# Reading a nanobody's interface with ycdL

The starting design is a 117-residue nanobody that lies across helices, strands and loops of the isochorismatase family protein ycdL, from Pseudomonadota.

Target sequence: MLAKGSWDYQLVDELVPQPGDIVLPKPRYSGFFNTPLDSILRSRGIRHLVFTGIATNVCVESTLRDGFFLEYFGVVLEDATHQAGPKFAQKAALFNIETFFGWVSDVETFCDALSPTSFAHIA

Starting nanobody: QLQLVESGGGLVQAGGSLRLSCTASGSTGFMGWFRQGPGKEREFVASIGWRRDRTYYVDSVKGRFTISRDNAKNTLYLQMNSLKSEDTAVYYCAARGPLPPPGYFHWGKGTRVTVSS

Predicted complex (target, then binder):
């Protein structure tokens, strides 16, 4: 949820919920586990998810993998997420996502390719 | 539909080198190499993300194989050095588009690599 450091302070300010955003309390790391996220997304016809935020190897990966099991298509933006712990944890999480569970992109590539597909942003 | 064309396979003596290529018919995100040895299941060899500095290798090839890509040519490479008989396999190129279109990995038809003693 929260970024660390002086440049991270600006990112935190930019992550303030906007009108129309849904804020879901989660009892565990996955955004799907024991939350209404699946019901909300299905009621809106959403099948494609984009992920940002912290931590890549904890909340981001666990939510993306749950989404995969629920037949969602998840993309993580590697330059908009950061690992908890050592650097190898970032590399391992991105490997698992890119190879097995979803897609790894970056902010510029994703925004340039963004088109008629409806994505839900998971942050 | 994304199509992948592999080349560069062949017969090589142990200790030798070989360079595989895979050209994609369009833009790709993930690209990687898998291989299937005689009587074995297809196994991961190496992969490279869209940003070329994210590379992964199975332990048995680390230090001997180098994966790279040329995004302008939609081409994936595998430089294989210090080849061993255990590297004998059909090598498959695998790729996905840069965003999730519906679908699975796209696979090439494979290129055979035989390492003789």
């Amino acid at each position: 949820m929260l970024a660390k450091g002086s440049w991270d302070y600006q990112l935190v300010d930019e992550l303030v919920p906007q009108p129309g955003d849904i804020v879901l309390p989660k009892p565990r790391y996955s955004g799907f586990f024991n939350t209404p996220l699946d019901s909300i997304l299905r009621s809106r016809g959403i099948r494609h998810l984009v992920f940002t935020g912290i931590a890549t190897n904890v909340c981001v990966e666990s939510t993306l993998r749950d989404g995969f099991f629920l037949e969602y298509f998840g993309v993580v933006l590697e330059d908009a997420t950061h690992q908890a712990g050592p650097k190898f944890a970032q590399k391992a999480a991105l490997f698992n996502i890119e190879t097995f569970f979803g897609w790894v992109s970056d902010v510029e590539t994703f925004c340039d390719a963004l088109s008629p597909t409806s994505f839900a942003h998971i942050a | 539909q994304l199509q992948l064309v592999e080349s560069g396979g062949g017969l090589v003596q142990a200790g030798g080198s070989l360079r595989l290529s895979c050209t994609a018919s369009g833009s790709t995100g993930f690209m990687g190499w898998f291989r299937q040895g005689p009587g074995k299941e297809r196994e991961f060899v190496a992969s490279i993300g869209w940003r070329r500095d994210r590379t992964y290798y199975v332990d048995s090839v680390k230090g001997r194989f180098t994966i790279s890509r040329d995004n302008a040519k939609n081409t994936l490479y595998l430089q294989m050095n210090s080849l061993k008989s255990e590297d004998t396999a059909v090598y498959y190129c695998a790729a996905r588009g840069p965003l999730p279109p519906p679908g699975y990995f796209h696979w090439g038809k494979g290129t055979r690599v035989t390492v003789s003693s």

Numbering is sequential along each chain, with no antibody scheme. Binder Arg54 forms salt bridges with target Glu78 and Glu98, binder Tyr56 leans on the helix bearing Lys91 and Phe95, and binder Pro100 rests on a largely hydrophobic strand surface. However plausible, all structures and binding effects here are computed, not measured. Each candidate is made from the running best, initially this design.

## The backbone around target Glu98 and Gly102

Q: Binder Arg96 hydrogen-bonds to the target's Gly102 backbone and rests against Trp103. Might the R96K variant be expected to bind more poorly?

A: No; it is predicted to bind better and becomes the running best. Lysine bonds to the backbone of target Glu98 as well as Gly102. Its compact charged tip may fit between these carbonyls better than arginine's broad one.

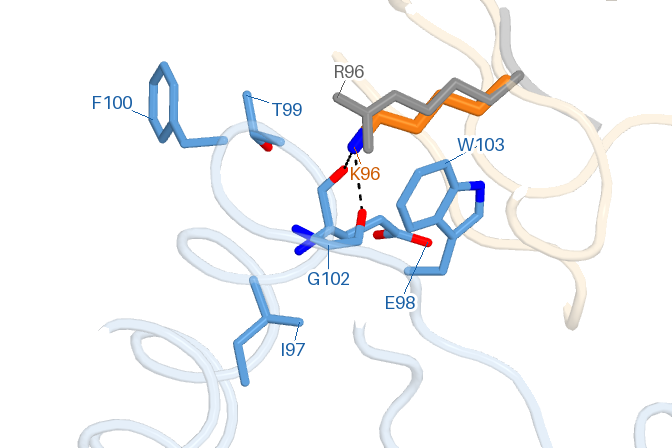
R96K near target Glu98, Gly102 and Trp103, with the old side chain gray, the new one orange and target residues blue. Each close-up shows one of several predicted models, with close polar atoms joined by dashes; the discussion ignores those that don't recur across predictions.

Q: Binder Phe30 lies against target Glu98 and Thr99. Does F30N improve recognition?

A: No, predicted recognition worsens, and phenylalanine stays. Asparagine hydrogen-bonds to Glu98 but leaves Thr99. The new bond probably cannot repay the loss of aromatic packing.

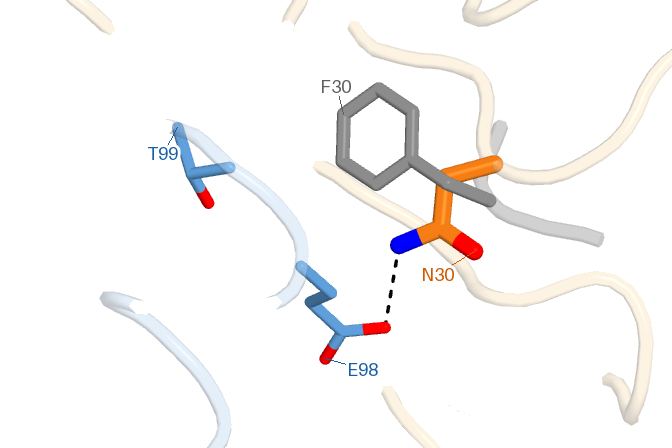
F30N beside target Glu98 and Thr99.

Q: Binder Gly49 grazes target Glu98, and binder Phe105 rests on target Thr99. Would you expect G49N+F105N to destabilise the complex?

A: No, predicted stability is about the same, and neither edit is kept. Asn49 still only grazes Glu98, and Asn105 has no lasting partner. The binder shifts, bringing its Pro102 onto target Phe68 and Phe101, which may compensate.

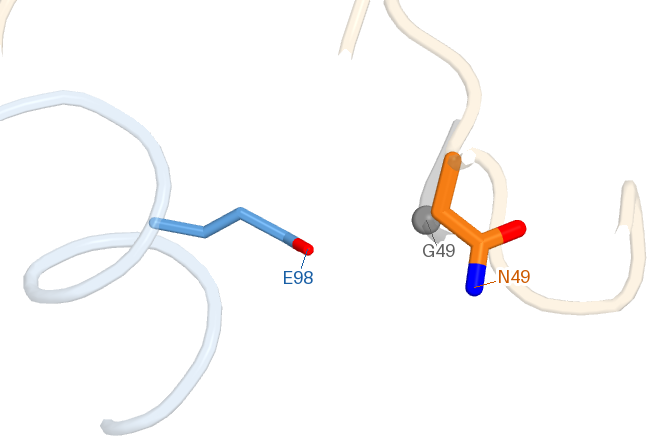
G49N beside target Glu98.

## The strand surface around target Phe73 and Trp103

Q: Binder Pro100 nestles against target His48, Phe73, Val75, Trp103 and Phe119. Following P100D, how does binding compare with the running best?

A: It is predicted to be worse, so proline stays. This candidate cannot be placed reliably, leaving its contacts unknown, but burying a carboxylate on so hydrophobic a surface is likely costly.

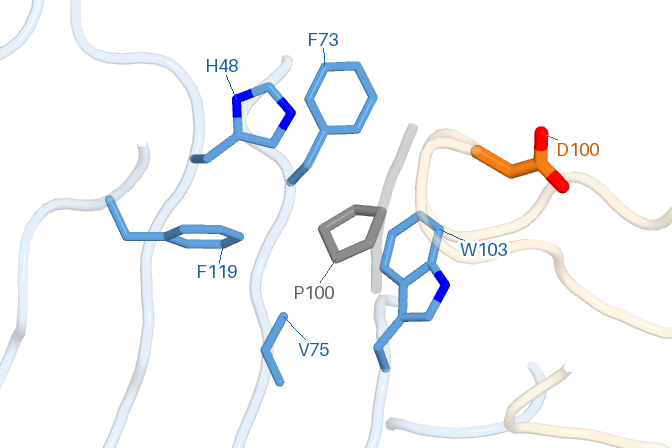
P100D, overlaid on the earlier pose, with target His48, Phe73, Val75, Trp103 and Phe119.

Q: Next door, binder Pro101 makes no consistent contact. Might P101G be expected to weaken binding?

A: No; better binding is predicted, and the edit is carried forward. Glycine only brushes target His48, Phe73 and Trp103, but binder Pro102 now settles on Phe73. Removing proline's backbone constraint may let the loop seat itself better.

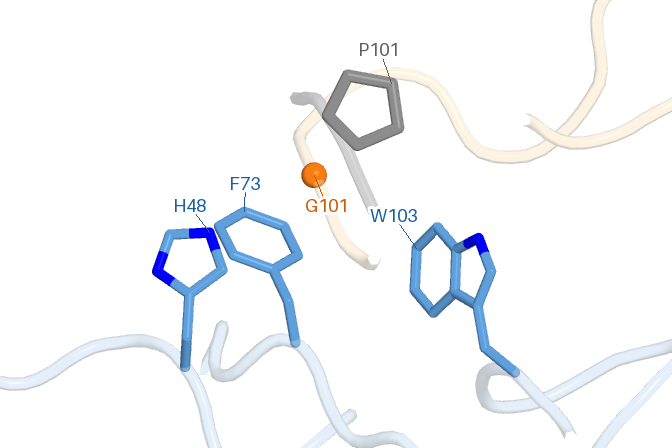
P101G near target His48, Phe73 and Trp103.

## The acidic patch and the target's Ser105–Thr109 edge

Q: Binder Gly49 scarcely reaches target Glu98. Does G49V improve recognition?

A: No, modelled recognition worsens, and glycine remains. Valine hardly reaches Glu98 either. Contacts appear elsewhere, including a salt bridge from binder Arg52 to target Glu78, so the contacts do not explain the decline.

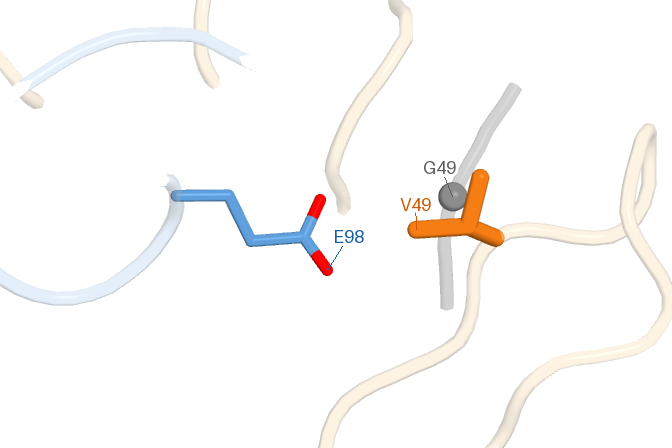
G49V beside target Glu98.

Q: Binder Gly29 has no regular partner, and binder Trp50 now only skims target Thr109. Would you expect G29L+W50G to destabilise the complex?

A: No, the complex is predicted to be far more stable, and both edits join the running best. Leu29 covers target Ser105 and Thr109, while Gly50 grazes Glu78 and Glu98. Binder Arg51 gains packing against target Asp106, and binder Pro98 against target Thr109 and Ala113. Leucine may fill a gap while removing tryptophan allows closer seating, but their contributions cannot be separated.

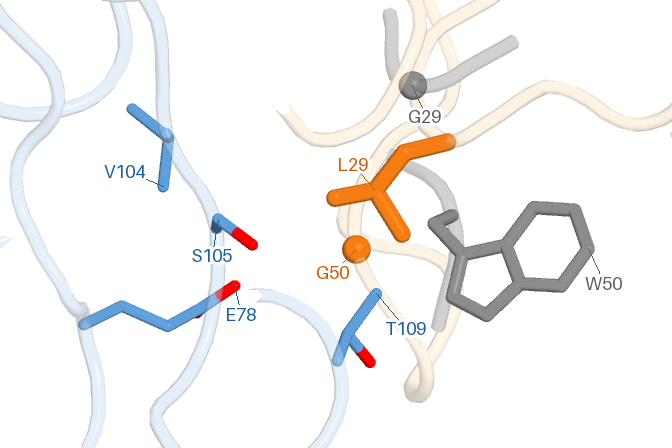
G29L+W50G with target Glu78, Val104, Ser105 and Thr109.

Q: Binder Gly49 still sits at the fringe of target Glu98. Following G49R, how does the candidate compare with the running best?

A: It is predicted to bind worse and is set aside. Arginine forms salt bridges with target Glu78 and Glu98, yet binder Leu29, Arg51 and Arg54 lose packing against target Thr109, Asp106 and Leu94, respectively. It may disturb its neighbours to reach acids that Arg54 already serves.

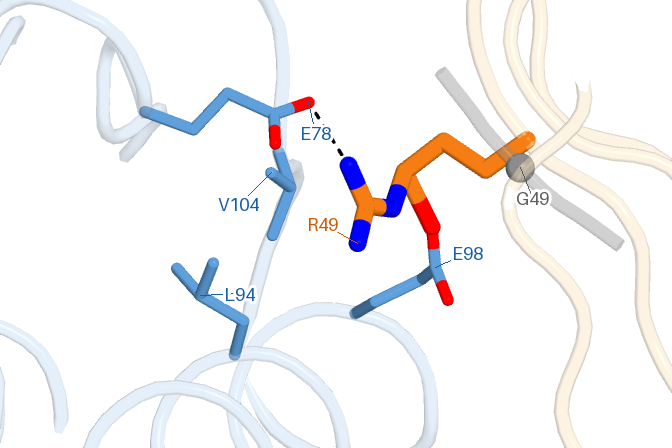
G49R among target Glu78, Leu94, Glu98 and Val104.

Q: Binder Leu29 covers target Ser105 and Thr109, and binder Arg51 forms salt bridges with target Asp106 and Glu108. Might L29G+R51S be expected to bind more poorly?

A: Yes, poorer binding is expected, and neither edit is kept. Gly29 has no steady partner, while Ser51 hydrogen-bonds to target Glu78 and Asp106. Lost leucine packing is a plausible cause, though the serine may contribute.

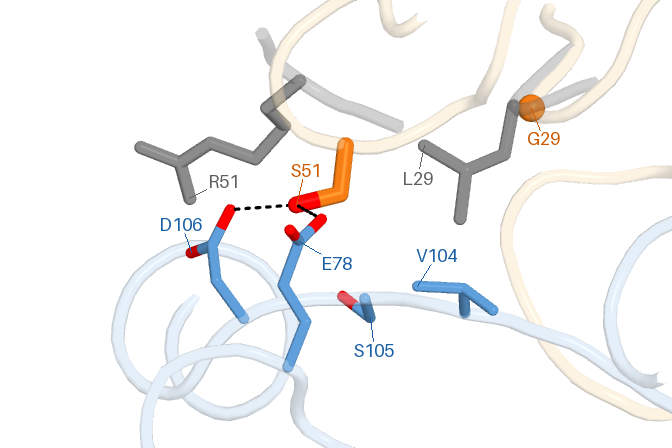
L29G+R51S near target Glu78, Val104, Ser105 and Asp106, with the old binder overlaid on the new pose.

## Target Thr99 and the Glu108–Thr109 helix

Q: Binder Phe105 sits against target Thr99. Does F105N alone improve recognition?

A: No, predicted recognition is far worse, so phenylalanine stays. Asparagine finds no partner, the binder shifts, and its Leu29 leaves target Ser105 and Thr109. The same edit is tolerated alongside G49N in the earlier background, so the ring may matter by holding a pose on which the newer contacts depend.

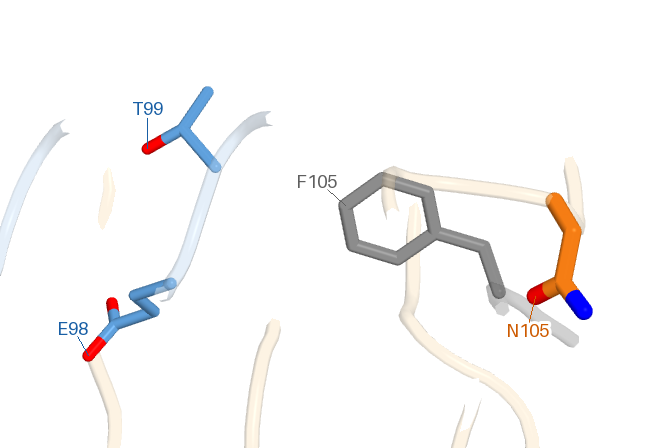
F105N near target Glu98 and Thr99.

Q: Binder Arg51 pairs with the charges of target Asp106 and Glu108. Would you expect R51Q to destabilise the complex?

A: No, computed stability is similar, and the running best stands. Glutamine trades the salt bridges for a hydrogen bond to target Thr109. Those bridges may bring little net benefit, since charged groups also interact well with water.

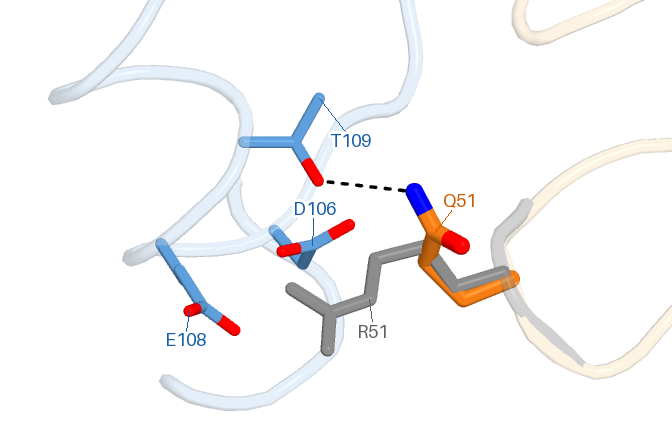
R51Q with target Asp106, Glu108 and Thr109.

## The binder's long loop and the flanking target helices

Q: Binder Leu29 meets target Ser105 and Thr109, while binder Pro100 occupies the patch around target Phe73 and Trp103. Following L29E+P100G, how does binding compare?

A: It is predicted to be far worse, and both edits are dropped. Glu29 merely brushes Thr109, and Gly100 exchanges proline's packing for a backbone hydrogen bond to target Thr117. Both edits remove nonpolar contact, so either could be responsible.

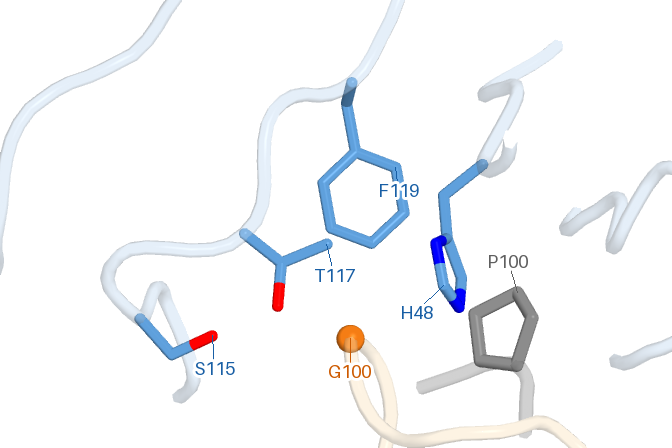
P100G near target His48, Ser115, Thr117 and Phe119, with the old binder overlaid on the new pose.

Q: Binder Gly101 lightly touches target Phe73 and Trp103. Might the G101M variant be expected to bind more poorly?

A: No; similar binding is expected, and glycine is retained. Methionine touches the same residues just as lightly. This suggests that the earlier gain here comes from removing proline more than from anything special about glycine.

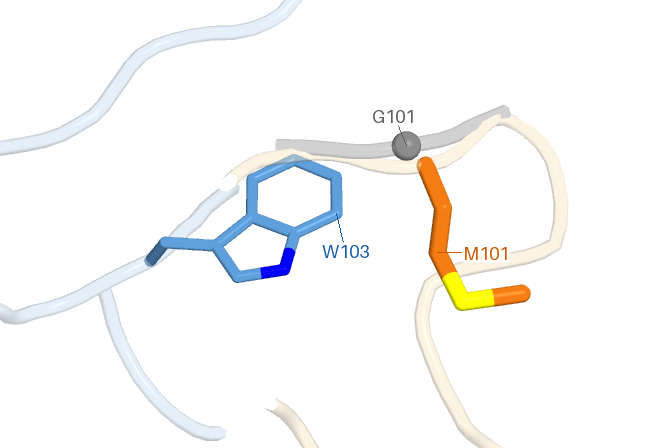
G101M beside target Trp103.

Q: Binder Tyr56 lies against target Lys91 and Phe95 and hydrogen-bonds to their backbone. Does Y56K improve recognition?

A: No, predicted recognition falls sharply, and tyrosine stays. Lysine keeps only the Phe95 packing, and binder Thr55 loses its backbone bond to Lys91. A flexible, charged chain probably cannot replace a ring and hydroxyl that grip the helix together.

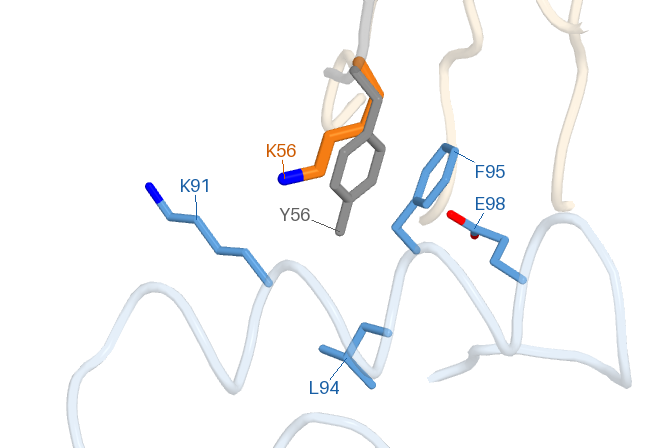
Y56K against target Lys91, Leu94, Phe95 and Glu98.

Q: Binder Phe30 rests on target Glu98, and binder Pro100 on the hydrophobic strand patch. Would you expect F30T+P100L to destabilise the complex?

A: Yes, a large loss of stability is predicted, and neither edit is kept. Thr30 hydrogen-bonds to Glu98, while Leu100 retains only target Phe119. The patch may need proline's shape as well as its nonpolar character, although losing Phe30 could also cost much.

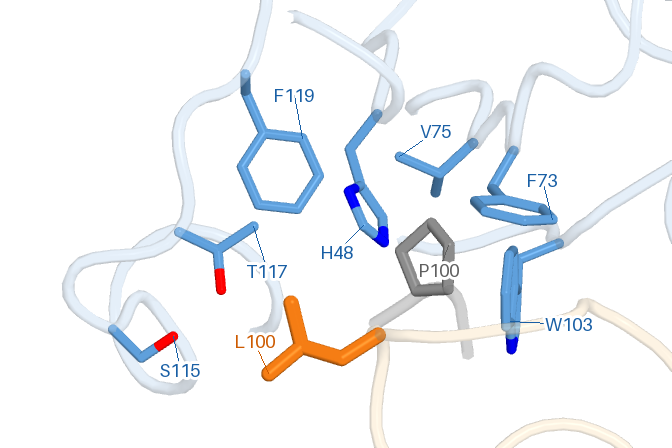
P100L with target His48, Phe73, Val75, Trp103 and Phe119.

Q: Binder Pro100 fills that same patch, and binder Tyr104 lies on target Phe68, Phe73, Gly102 and Trp103. Following P100E+Y104K, how does the candidate compare?

A: Its predicted binding is worse, so the running best stands. Glu100 makes only a backbone hydrogen bond to target His48, and Lys104 has no lasting contact. Charged side chains probably suit this aromatic surface poorly, though neither edit is isolated.

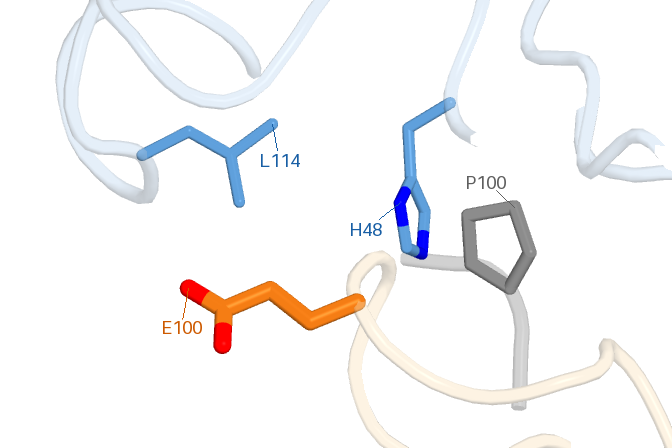
P100E near target His48 and Leu114, with the old binder overlaid on the new pose.

Q: Binder Pro98 meets target Thr109 and Ala113, and binder Phe105 meets target Thr99. Might P98L+F105R be expected to bind more poorly?

A: Yes, far poorer binding is expected, and both edits are dropped. Leu98 only grazes target Trp103, Arg105 finds no partner, and the binder shifts, pulling its Leu29 off target Ser105 and Thr109. The resemblance to F105N alone suggests a role for the lost ring, without excluding one for Pro98.

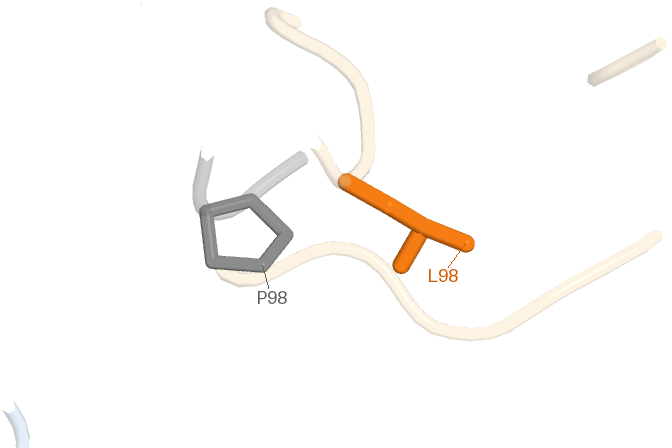
P98L, with the old binder overlaid on the new pose and no target residue near enough to draw.

## The interface as a whole

The best design overall carries G29L+W50G+R96K+P101G. It is predicted to bind far better than the start, with a confidently modelled interface.

Final nanobody: QLQLVESGGGLVQAGGSLRLSCTASGSTLFMGWFRQGPGKEREFVASIGGRRDRTYYVDSVKGRFTISRDNAKNTLYLQMNSLKSEDTAVYYCAAKGPLPGPGYFHWGKGTRVTVSS

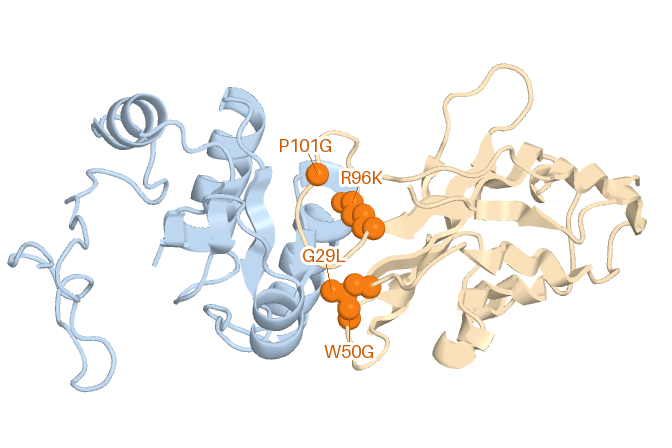
The final complex, with the target pale blue, the binder pale orange and side chains that differ from the start as orange spheres.

The predictions favor a binder that spreads well-fitted nonpolar side chains across this site. Binder Pro100 and Tyr104 cover the aromatic surface around target Phe73 and Trp103. Binder Tyr56, Phe30 and Phe105 set rings against the target's Lys91–Thr99 stretch, while binder Leu29, Pro98 and Leu99 hold the helix around target Thr109 and Ala113.

Among polar positions on the binder, they favor lysine at 96 for bonding to the target backbone. Arg54 pairs with target Glu78 and Glu98, though it is never varied, and position 51 accepts arginine or glutamine. Glycine suits binder position 49, and position 50 when paired with Leu29, while glycine or methionine serves at 101 in place of proline.

They disfavor charge at binder position 100, valine or arginine at 49, and polar replacements for the interface aromatics. An added hydrogen bond or salt bridge is not expected to help here if it costs existing packing.